Q: How can a small protein grip a site where backbone groups need hydrogen bonds, greasy side chains need cover, and charges prefer water? The target is a DUF2520 domain-containing protein from an unclassified Siphonobacter.

Its sequence is: MPLTSLREQLSIYSDVEVKAGVFYPLQSISKKVELNWTEVPLCIEGEDEGVETLLIEIAKSISEEVYLINSSERLRLHLAAVWANNFPNHLWAITKELLAEQNLDFDLMRPIIKETFRKAMEAEHPAEVQTGPARRGDQSTMQKHQLLLEEQPQWSRLYSVLSESIMQWYL

The starting 66-residue minibinder is: RRRLELRVSSDDEDDEDREEVVSSLASALKKVFETGSDEALEELAEAQKEALKKLGIVVEIVEPEV

The predicted pose of the binder on its target:
């Protein structure tokens, strides 16, 4: 139920002023993931200082990372999280299918995936450690890859958009 | 990145209802994060009702759809 609808319903019945707050953990919550919750960012918003202070106290009992984030900031944070989590996961799914076409195990890619993550996390900016044919302007290699993707037009379009974005970053 | 110096109305010994609400919401949220069980979700719902009844506060829990 939307918060606005709930507040409207409650104000019909109440001679008590109703105030709202939002509690937003920045993490993908999975039943089988063991997380150190003290490191998970907990983002809060309160309608006034009293609600805000209450939510801060709750959040600090769970995590060391507590932030005040309004609804506009939450939307932008979610957009960034989709880029940081959801899109890479999809690229790994495609990677697995490309290997499966050649009867190769996805485990072959684990070392390069780990190294990519490590370098990106250690660099001051992830763009500083970008590699690959688009980074080098290697048109011949990119054309050969596109021929291999002819029967997968959606993957071919993703390849082109990502390659163009990389090339433009380093102009 | 702004480092917040949190203004906490700590040690307000006159607000027993506030302390009870904080404790029950924190406990319920920890259980939801650790288990995701229906029992934990029910406990969270009861803690939210208590916050509303005792303090007049509606606490919305927003999960990222990541």
């Amino acid at each position: 139920m939307p918060l606005t609808s709930l507040r409207e319903q409650l104000s019909i019945y109440s001679d008590v002023e109703v105030k709202a707050g939002v509690f937003y953990p920045l993490q993908s919550i999975s039943k089988k993931v063991e997380l150190n919750w003290t490191e998970v960012p907990l983002c809060i918003e309160g309608e006034d200082e009293g609600v805000e202070t209450l939510l801060i106290e709750i959040a600090k009992s769970i995590s060391e990372e507590v932030y005040l984030i309004n609804s506009s900031e939450r939307l932008r944070l979610h957009l960034a999280a989709v880029w940081a989590n959801n899109f890479p996961n999809h690229l790994w799914a495609i990677t697995k299918e490309l290997l499966a076409e050649q009867n190769l195990d996805f485990d072959l890619m684990r070392p390069i995936i780990k190294e990519t993550f490590r370098k990106a996390m250690e660099a001051e900016h992830p763009a500083e450690v970008q590699t690959g044919p688009a980074r080098r302007g290697d048109q011949s290699t990119m054309q050969k890859h596109q021929l291999l993707l002819e029967e997968q037009p959606q993957w071919s379009r993703l390849y082109s958009v990502l390659s163009e974005s990389i090339m433009q970053w380093y102009l | 990145r702004r480092r917040l110096e949190l203004r906490v109305s700590s040690d307000d010994e006159d607000d027993e209802d506030r302390e009870e609400v904080v404790s029950s919401l924190a406990s319920a949220l920890k259980k939801v994060f650790e288990t995701g069980s229906d029992e934990a979700l029910e406990e969270l719902a009861e803690a939210q009702k208590e916050a509303l009844k005792k303090l007049g506060i509606v606490v919305e829990i927003v999960e990222p759809e990541v």

A: All structures and binding effects here are computed predictions, not measurements. The binder begins with its strand paired to a target strand and its first helix against a largely nonpolar surface. Residues belong to the binder unless marked as the target's.

Q: L6, in a loop, touches target I56 and K60. F33, in the first helix, sits among target F23, P25, I29, W37 and I62. Does L6V with F33V leave binding unchanged?

A: Yes, predicted binding is about the same, so the start remains the incumbent, the best design so far. V6 has no lasting contact, while V33 touches target P25, Q27 and W37. New contacts from A26, K30 and E34 may offset the losses.

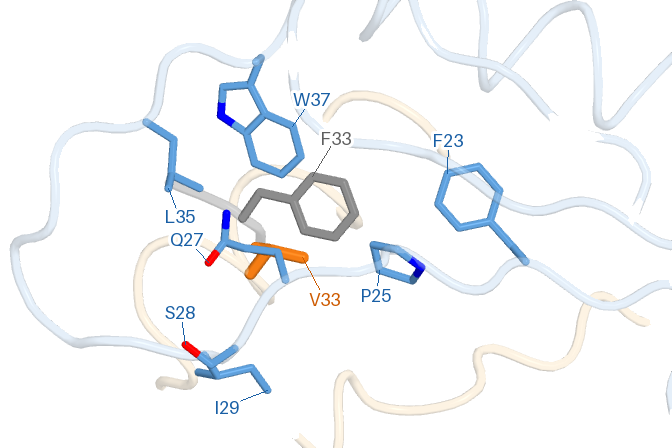
F33V is shown near target F23, P25 and W37, with the old side chain gray, the new one orange and target residues blue. Here and below, any dashes link polar atoms that lie close in one sampled model; only those that persist from model to model count as bonds in the text.

Q: P64, in the strand, rests on target Y24, P25 and Q27. Is P64E likely to make the binder stickier?

A: Yes, it is predicted to be stickier and becomes the incumbent. E64 still touches target Y24 and forms a salt bridge with target R74, a plausible source of the gain.

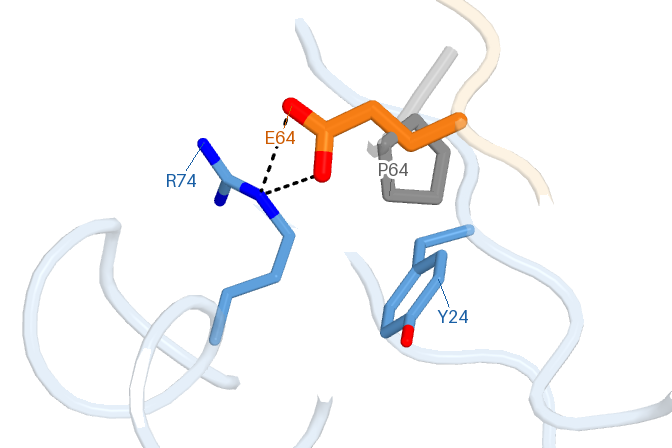
P64E is shown with target Y24 and R74, the old binder overlaid on the new pose.

Q: Strand residue V58 touches target L10 and V18 and pairs with the backbone of target E17 and K19. Could V58H weaken the interaction?

A: Yes, weaker binding is predicted, and valine stays. The pose shifts, H58 finds no stable partner, and E60 loses its salt bridge to target R7. The larger, more polar ring apparently fits poorly in this incumbent.

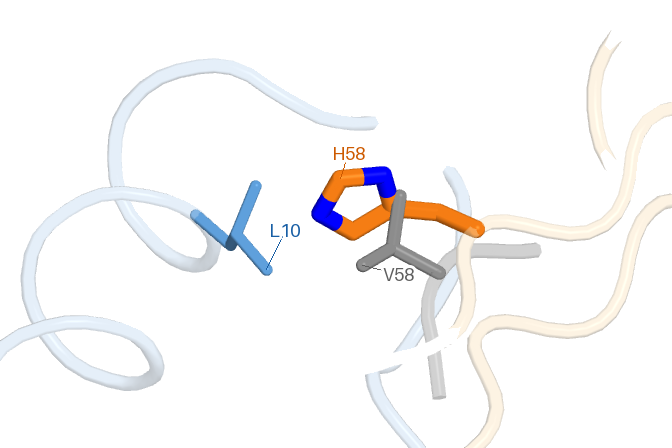
V58H is shown with target L10, the old binder overlaid on the new pose.

Q: Loop residue R3 has no persistent target contact. What does R3A do to binding?

A: It leaves computed binding about level and is not kept. Alanine makes no lasting contact either, so there is probably little to lose at this stage.

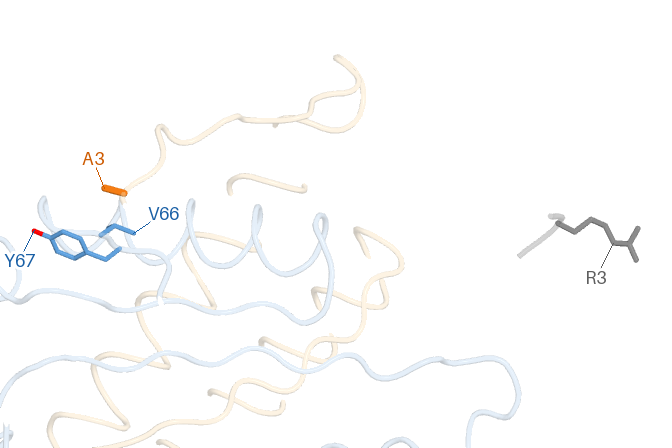
R3A is shown with target V66 and Y67, the old binder overlaid on the new pose.

Q: F33 now touches target F23, P25, I29 and W37. Strand residue E60 forms a salt bridge with target R7 and backbone bonds with target K19 and G21. Does F33Y with E60R leave binding unchanged?

A: No, predicted binding rises, and both join the incumbent. Y33 retains most of the ring's packing and hydrogen-bonds to the backbone of target F23. R60 keeps the strand pairing without the salt bridge. The added hydroxyl may help, but this variant cannot separate the replacements.

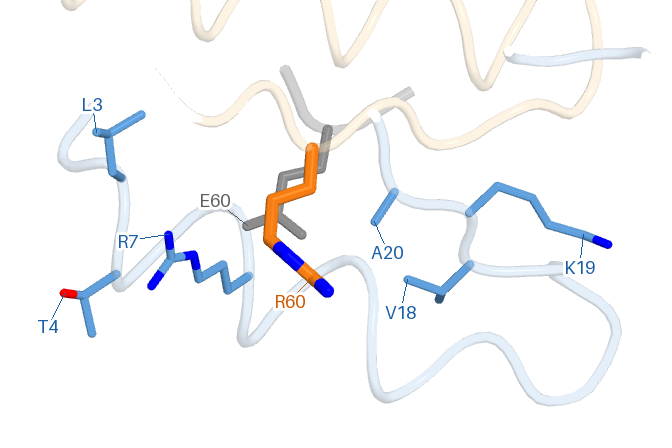
E60R is shown with target R7, K19 and A20.

Q: R18, in the first helix, forms a salt bridge with target E57, while loop residue E65 grazes target Y24 and H78. Is R18Y with E65F likely to be stickier?

A: No, the pair is predicted to be less sticky and is dropped. Y18 lies against target L54, and the F65 backbone bonds to target H78. These contacts may not repay the lost charge pair.

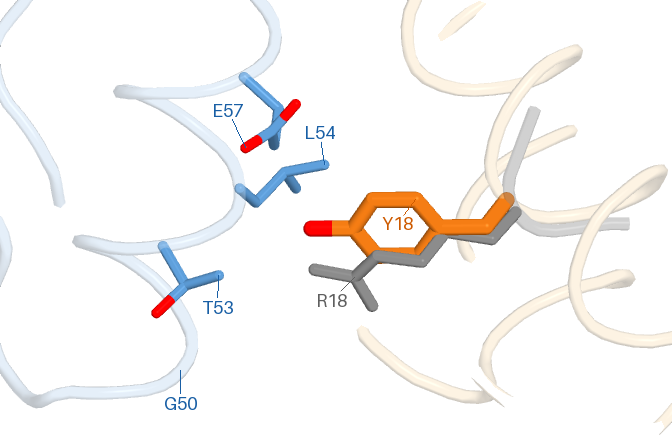
R18Y is shown with target L54 and E57.

Q: Loop residue L4 nestles against target I56, V66 and L68. Could L4P weaken the interaction?

A: Unlikely; it is expected to strengthen it, and becomes the incumbent. P4 keeps those contacts and adds a backbone hydrogen bond to target K60. R2 now pairs with the backbone of target L68, and R3 engages target Y67. Proline's rigidity may hold this end in a useful shape.

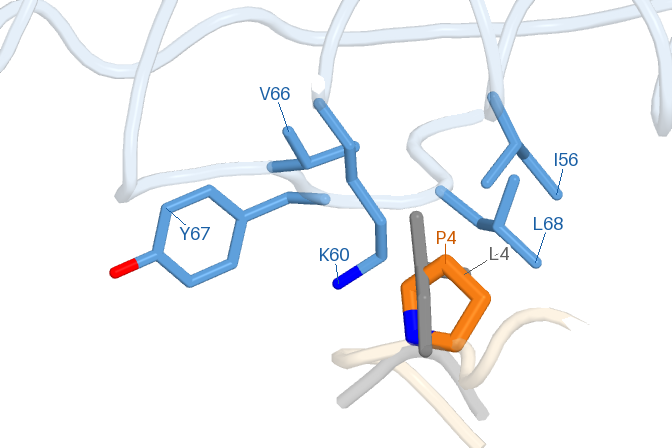
L4P is shown with target I56, K60, V66 and L68.

Q: Besides that backbone bond, loop residue R2 has a salt bridge to target E73. Y33 bonds to target F23 amid its nonpolar neighbors. Explain what R2W with Y33S does.

A: It impairs modelled binding, so neither is kept. W2 has no stable contact, R3 loses its partners, and S33 touches only target W37. Either the loosened loop or the missing ring could be responsible.

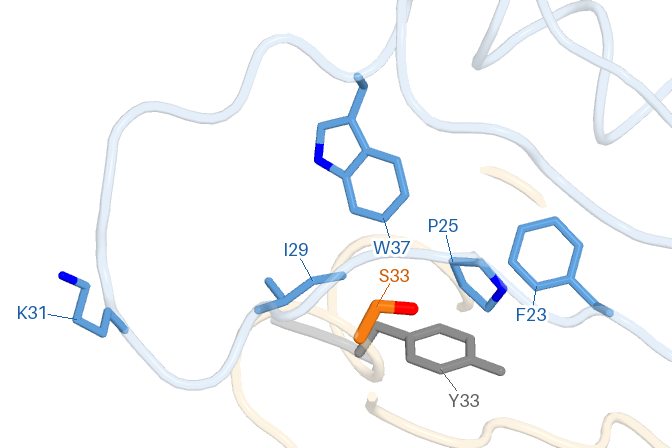
Y33S is shown with target F23, P25, I29 and W37.

Q: R2 holds target L68 and E73, and E64 holds target Y24 and R74. Does R2Q with E64L leave binding unchanged?

A: No, predicted binding falls, and the incumbent stands. Q2 and R3 lose their hold. L64 lies against target Y24, R74 and H78 but cannot pair charges. Both replacements remove salt bridges, which probably contributes.

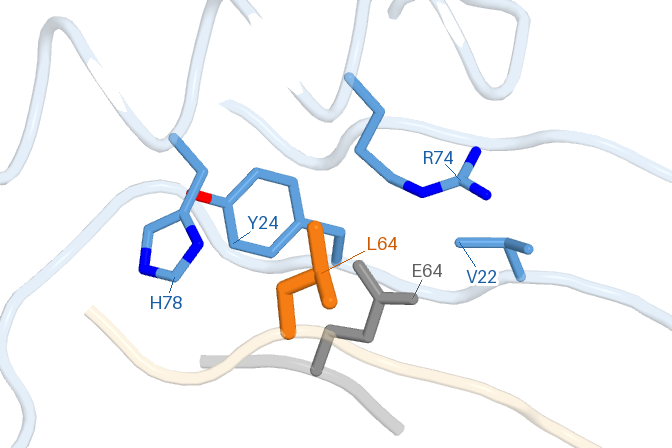
E64L is shown with target Y24, R74 and H78.

Q: In the strand, V59 brushes target K19 and L54, while R60 touches target L3 and A20 and pairs with target K19 and G21. Is V59D with R60D likely to be stickier?

A: No, it is predicted to be far less sticky and is discarded. Positions 58 and 60 lose their backbone bonds, and D59 sits loosely near target V51, L54, L55 and I58. Aspartate generally suits strands poorly, and charge beside that greasy patch is probably costly.

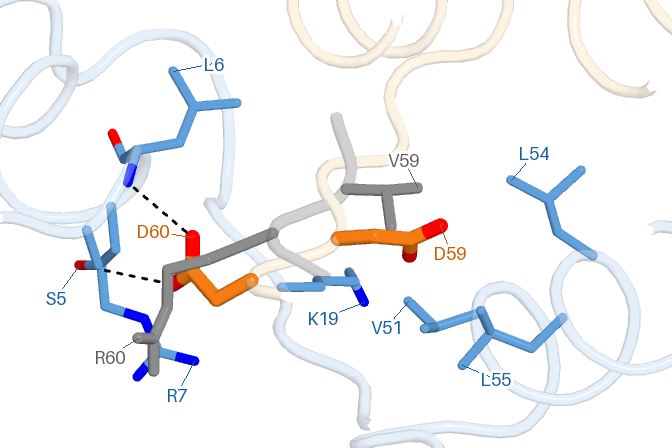
V59D and R60D are shown with target R7, K19, V51, L54 and L55.

Q: Starting from those same R60 contacts, could R60W weaken the interaction?

A: Yes, the prediction is weaker binding, so arginine stays. W60 touches target L6 and pairs with target G21 and F23 instead, while I61 and V62 lose contacts. The bulky ring may push the strand out of register.

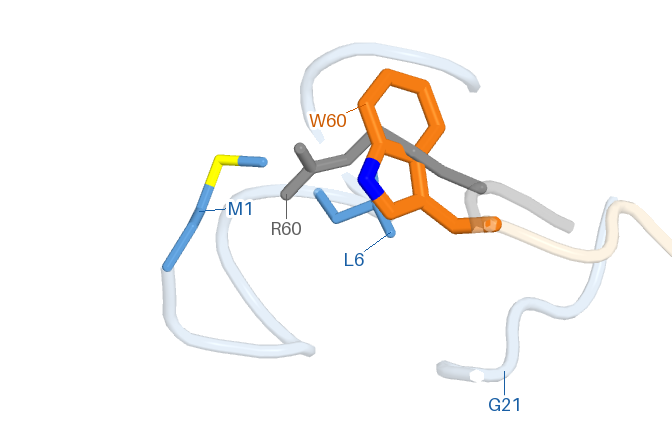
R60W is shown with target M1, L6 and G21, the old binder overlaid on the new pose.

Q: Y33 bonds to target F23 and also touches target P25, I29 and W37. Explain what Y33L does alone.

A: It impairs predicted binding and is not adopted. Leucine reaches only target P25 and W37, and the pose shifts. Greasiness alone seems a poor substitute for tyrosine's ring and hydroxyl.

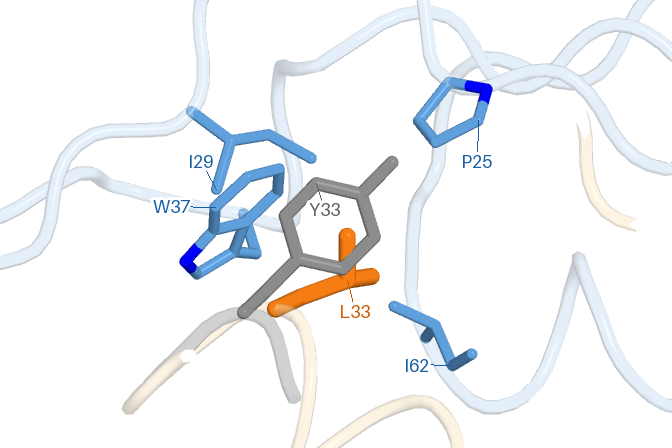
Y33L is shown with target P25, I29 and W37, the old binder overlaid on the new pose.

Q: E34, in the first helix, hydrogen-bonds to target W37, and E64 engages target Y24 and R74. Does E34D with E64G leave binding unchanged?

A: No, computed binding goes down, and both glutamates stay. D34 preserves the hydrogen bond, but G64 only skims the target. The lost salt bridge and glycine's flexibility are plausible causes, though neither replacement is isolated.

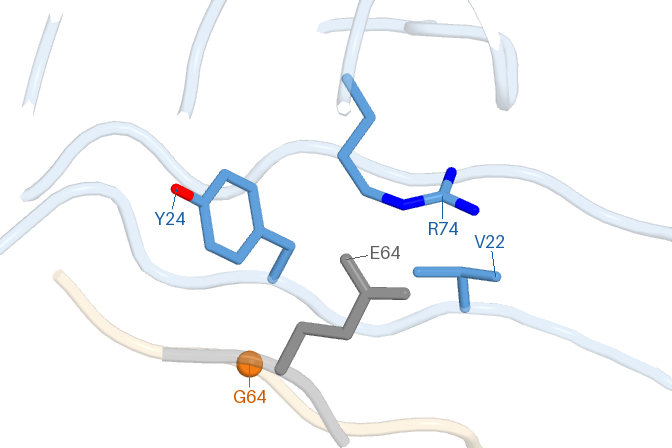
E64G is shown with target V22, Y24 and R74.

Q: Q48, in the second helix, hardly reaches target L6. Is Q48D likely to make the binder stickier?

A: No, it is predicted to be far less sticky, and glutamine stays. D48 has no lasting contact, the pose moves, and R2 and R3 lose their salt bridges. The contacts at position 48 do not explain so large a loss.

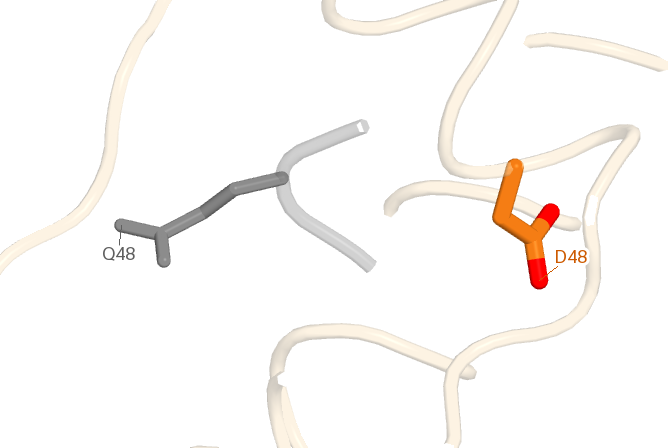
Q48D is shown with the old binder overlaid on the new pose and no target residue close enough to draw.

Q: T35, in the first helix, grazes target K31, and strand residue I61 rests on target F23 and L55. Could T35Y with I61E weaken the interaction?

A: Yes, much weaker binding is predicted, and the pair is rejected. Y35 remains peripheral, E61 only brushes target F23, and R2 loses its hold. Putting charge on a nonpolar surface is a likely cost, though T35Y may contribute.

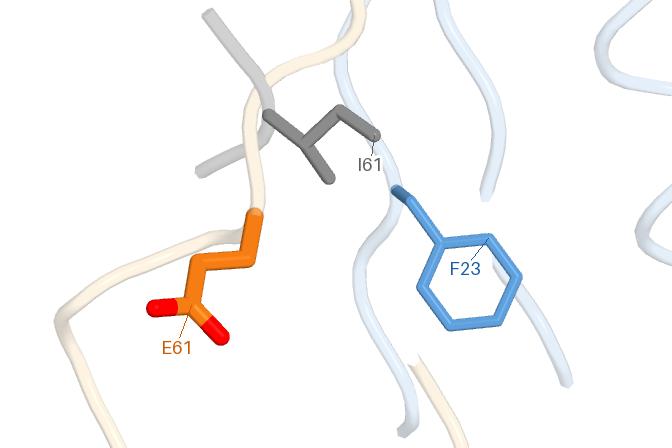
I61E is shown with target F23.

Q: V58 now touches target V16 and V18 and pairs with target K19. Explain what V58H does in this incumbent.

A: It enhances predicted binding and is carried forward. H58 keeps those contacts, touches target E17 and hydrogen-bonds to the backbone of target V16. L25, L52 and I57 also gain packing. The same replacement fared worse before F33Y, E60R and L4P, which suggests that they change its surroundings enough to accommodate the ring.

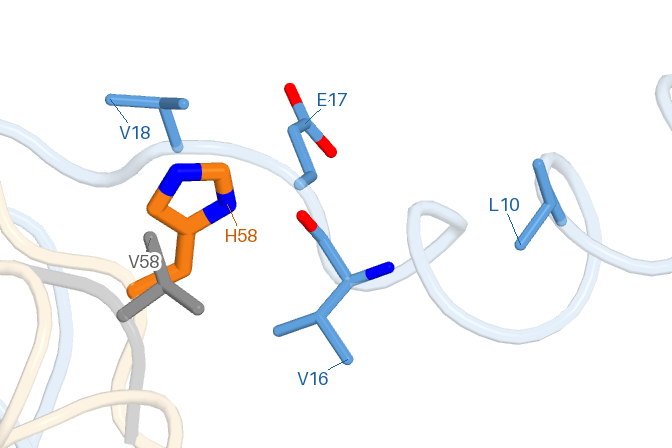
V58H is shown with target L10, V16, E17 and V18.

Q: I57, in the loop before the strand, leans on target L54. Does I57L leave binding unchanged?

A: Yes, predicted binding is about the same, and isoleucine stays. L57 only grazes target G50 and L54, suggesting that close packing here matters little.

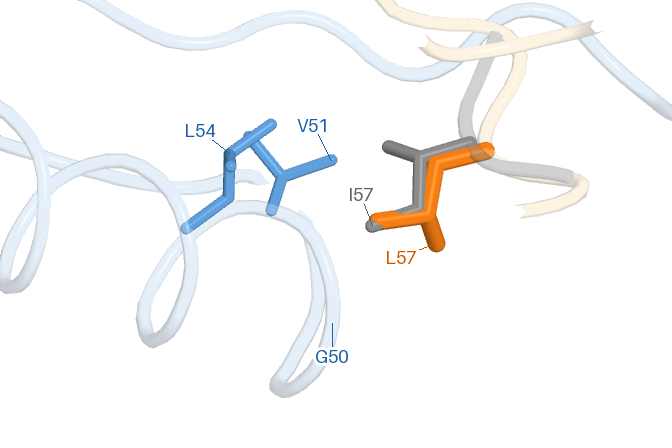
I57L is shown with target G50, V51 and L54.

Q: Which design is best overall?

A: The variant carrying L4P, F33Y, V58H, E60R and P64E. It is predicted to bind far better than the start, with a confidently modelled interface.

Its sequence is: RRRPELRVSSDDEDDEDREEVVSSLASALKKVYETGSDEALEELAEAQKEALKKLGIHVRIVEEEV

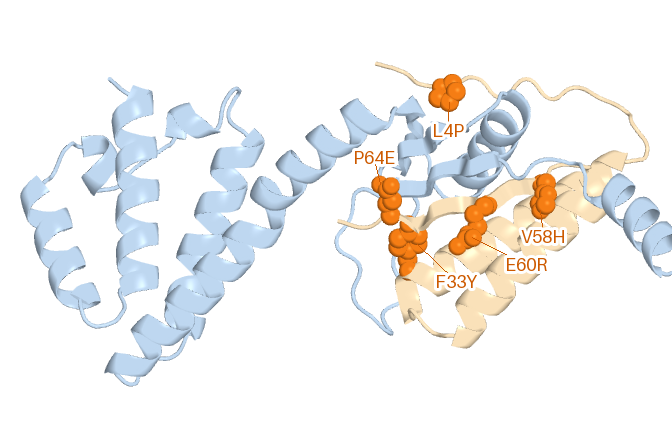
The final complex is shown with the target pale blue, the binder pale orange and side chains that differ from the start as orange spheres.

Q: What does this target want from a binder?

A: The predictions favor a strand whose positions 58, 60, 62 and 64 pair with the backbone of target K19, G21 and F23. Along it, they favor a nonpolar residue at 61, glutamate at 64 facing target R74, and arginine over tryptophan at 60. Histidine at 58 helps only with the other retained replacements in place.

Beyond the strand, they favor tyrosine at 33, which both packs and hydrogen-bonds, and proline at 4, with R2 and R3 reaching target E73 and E65. They also favor keeping R18 opposite target E57, although that preference, like several others, rests on paired replacements. They argue against trading Y33 for a smaller side chain, and most strongly against aspartate at 48 and variants that put acids at 59 or 61, beside the target's greasy surface.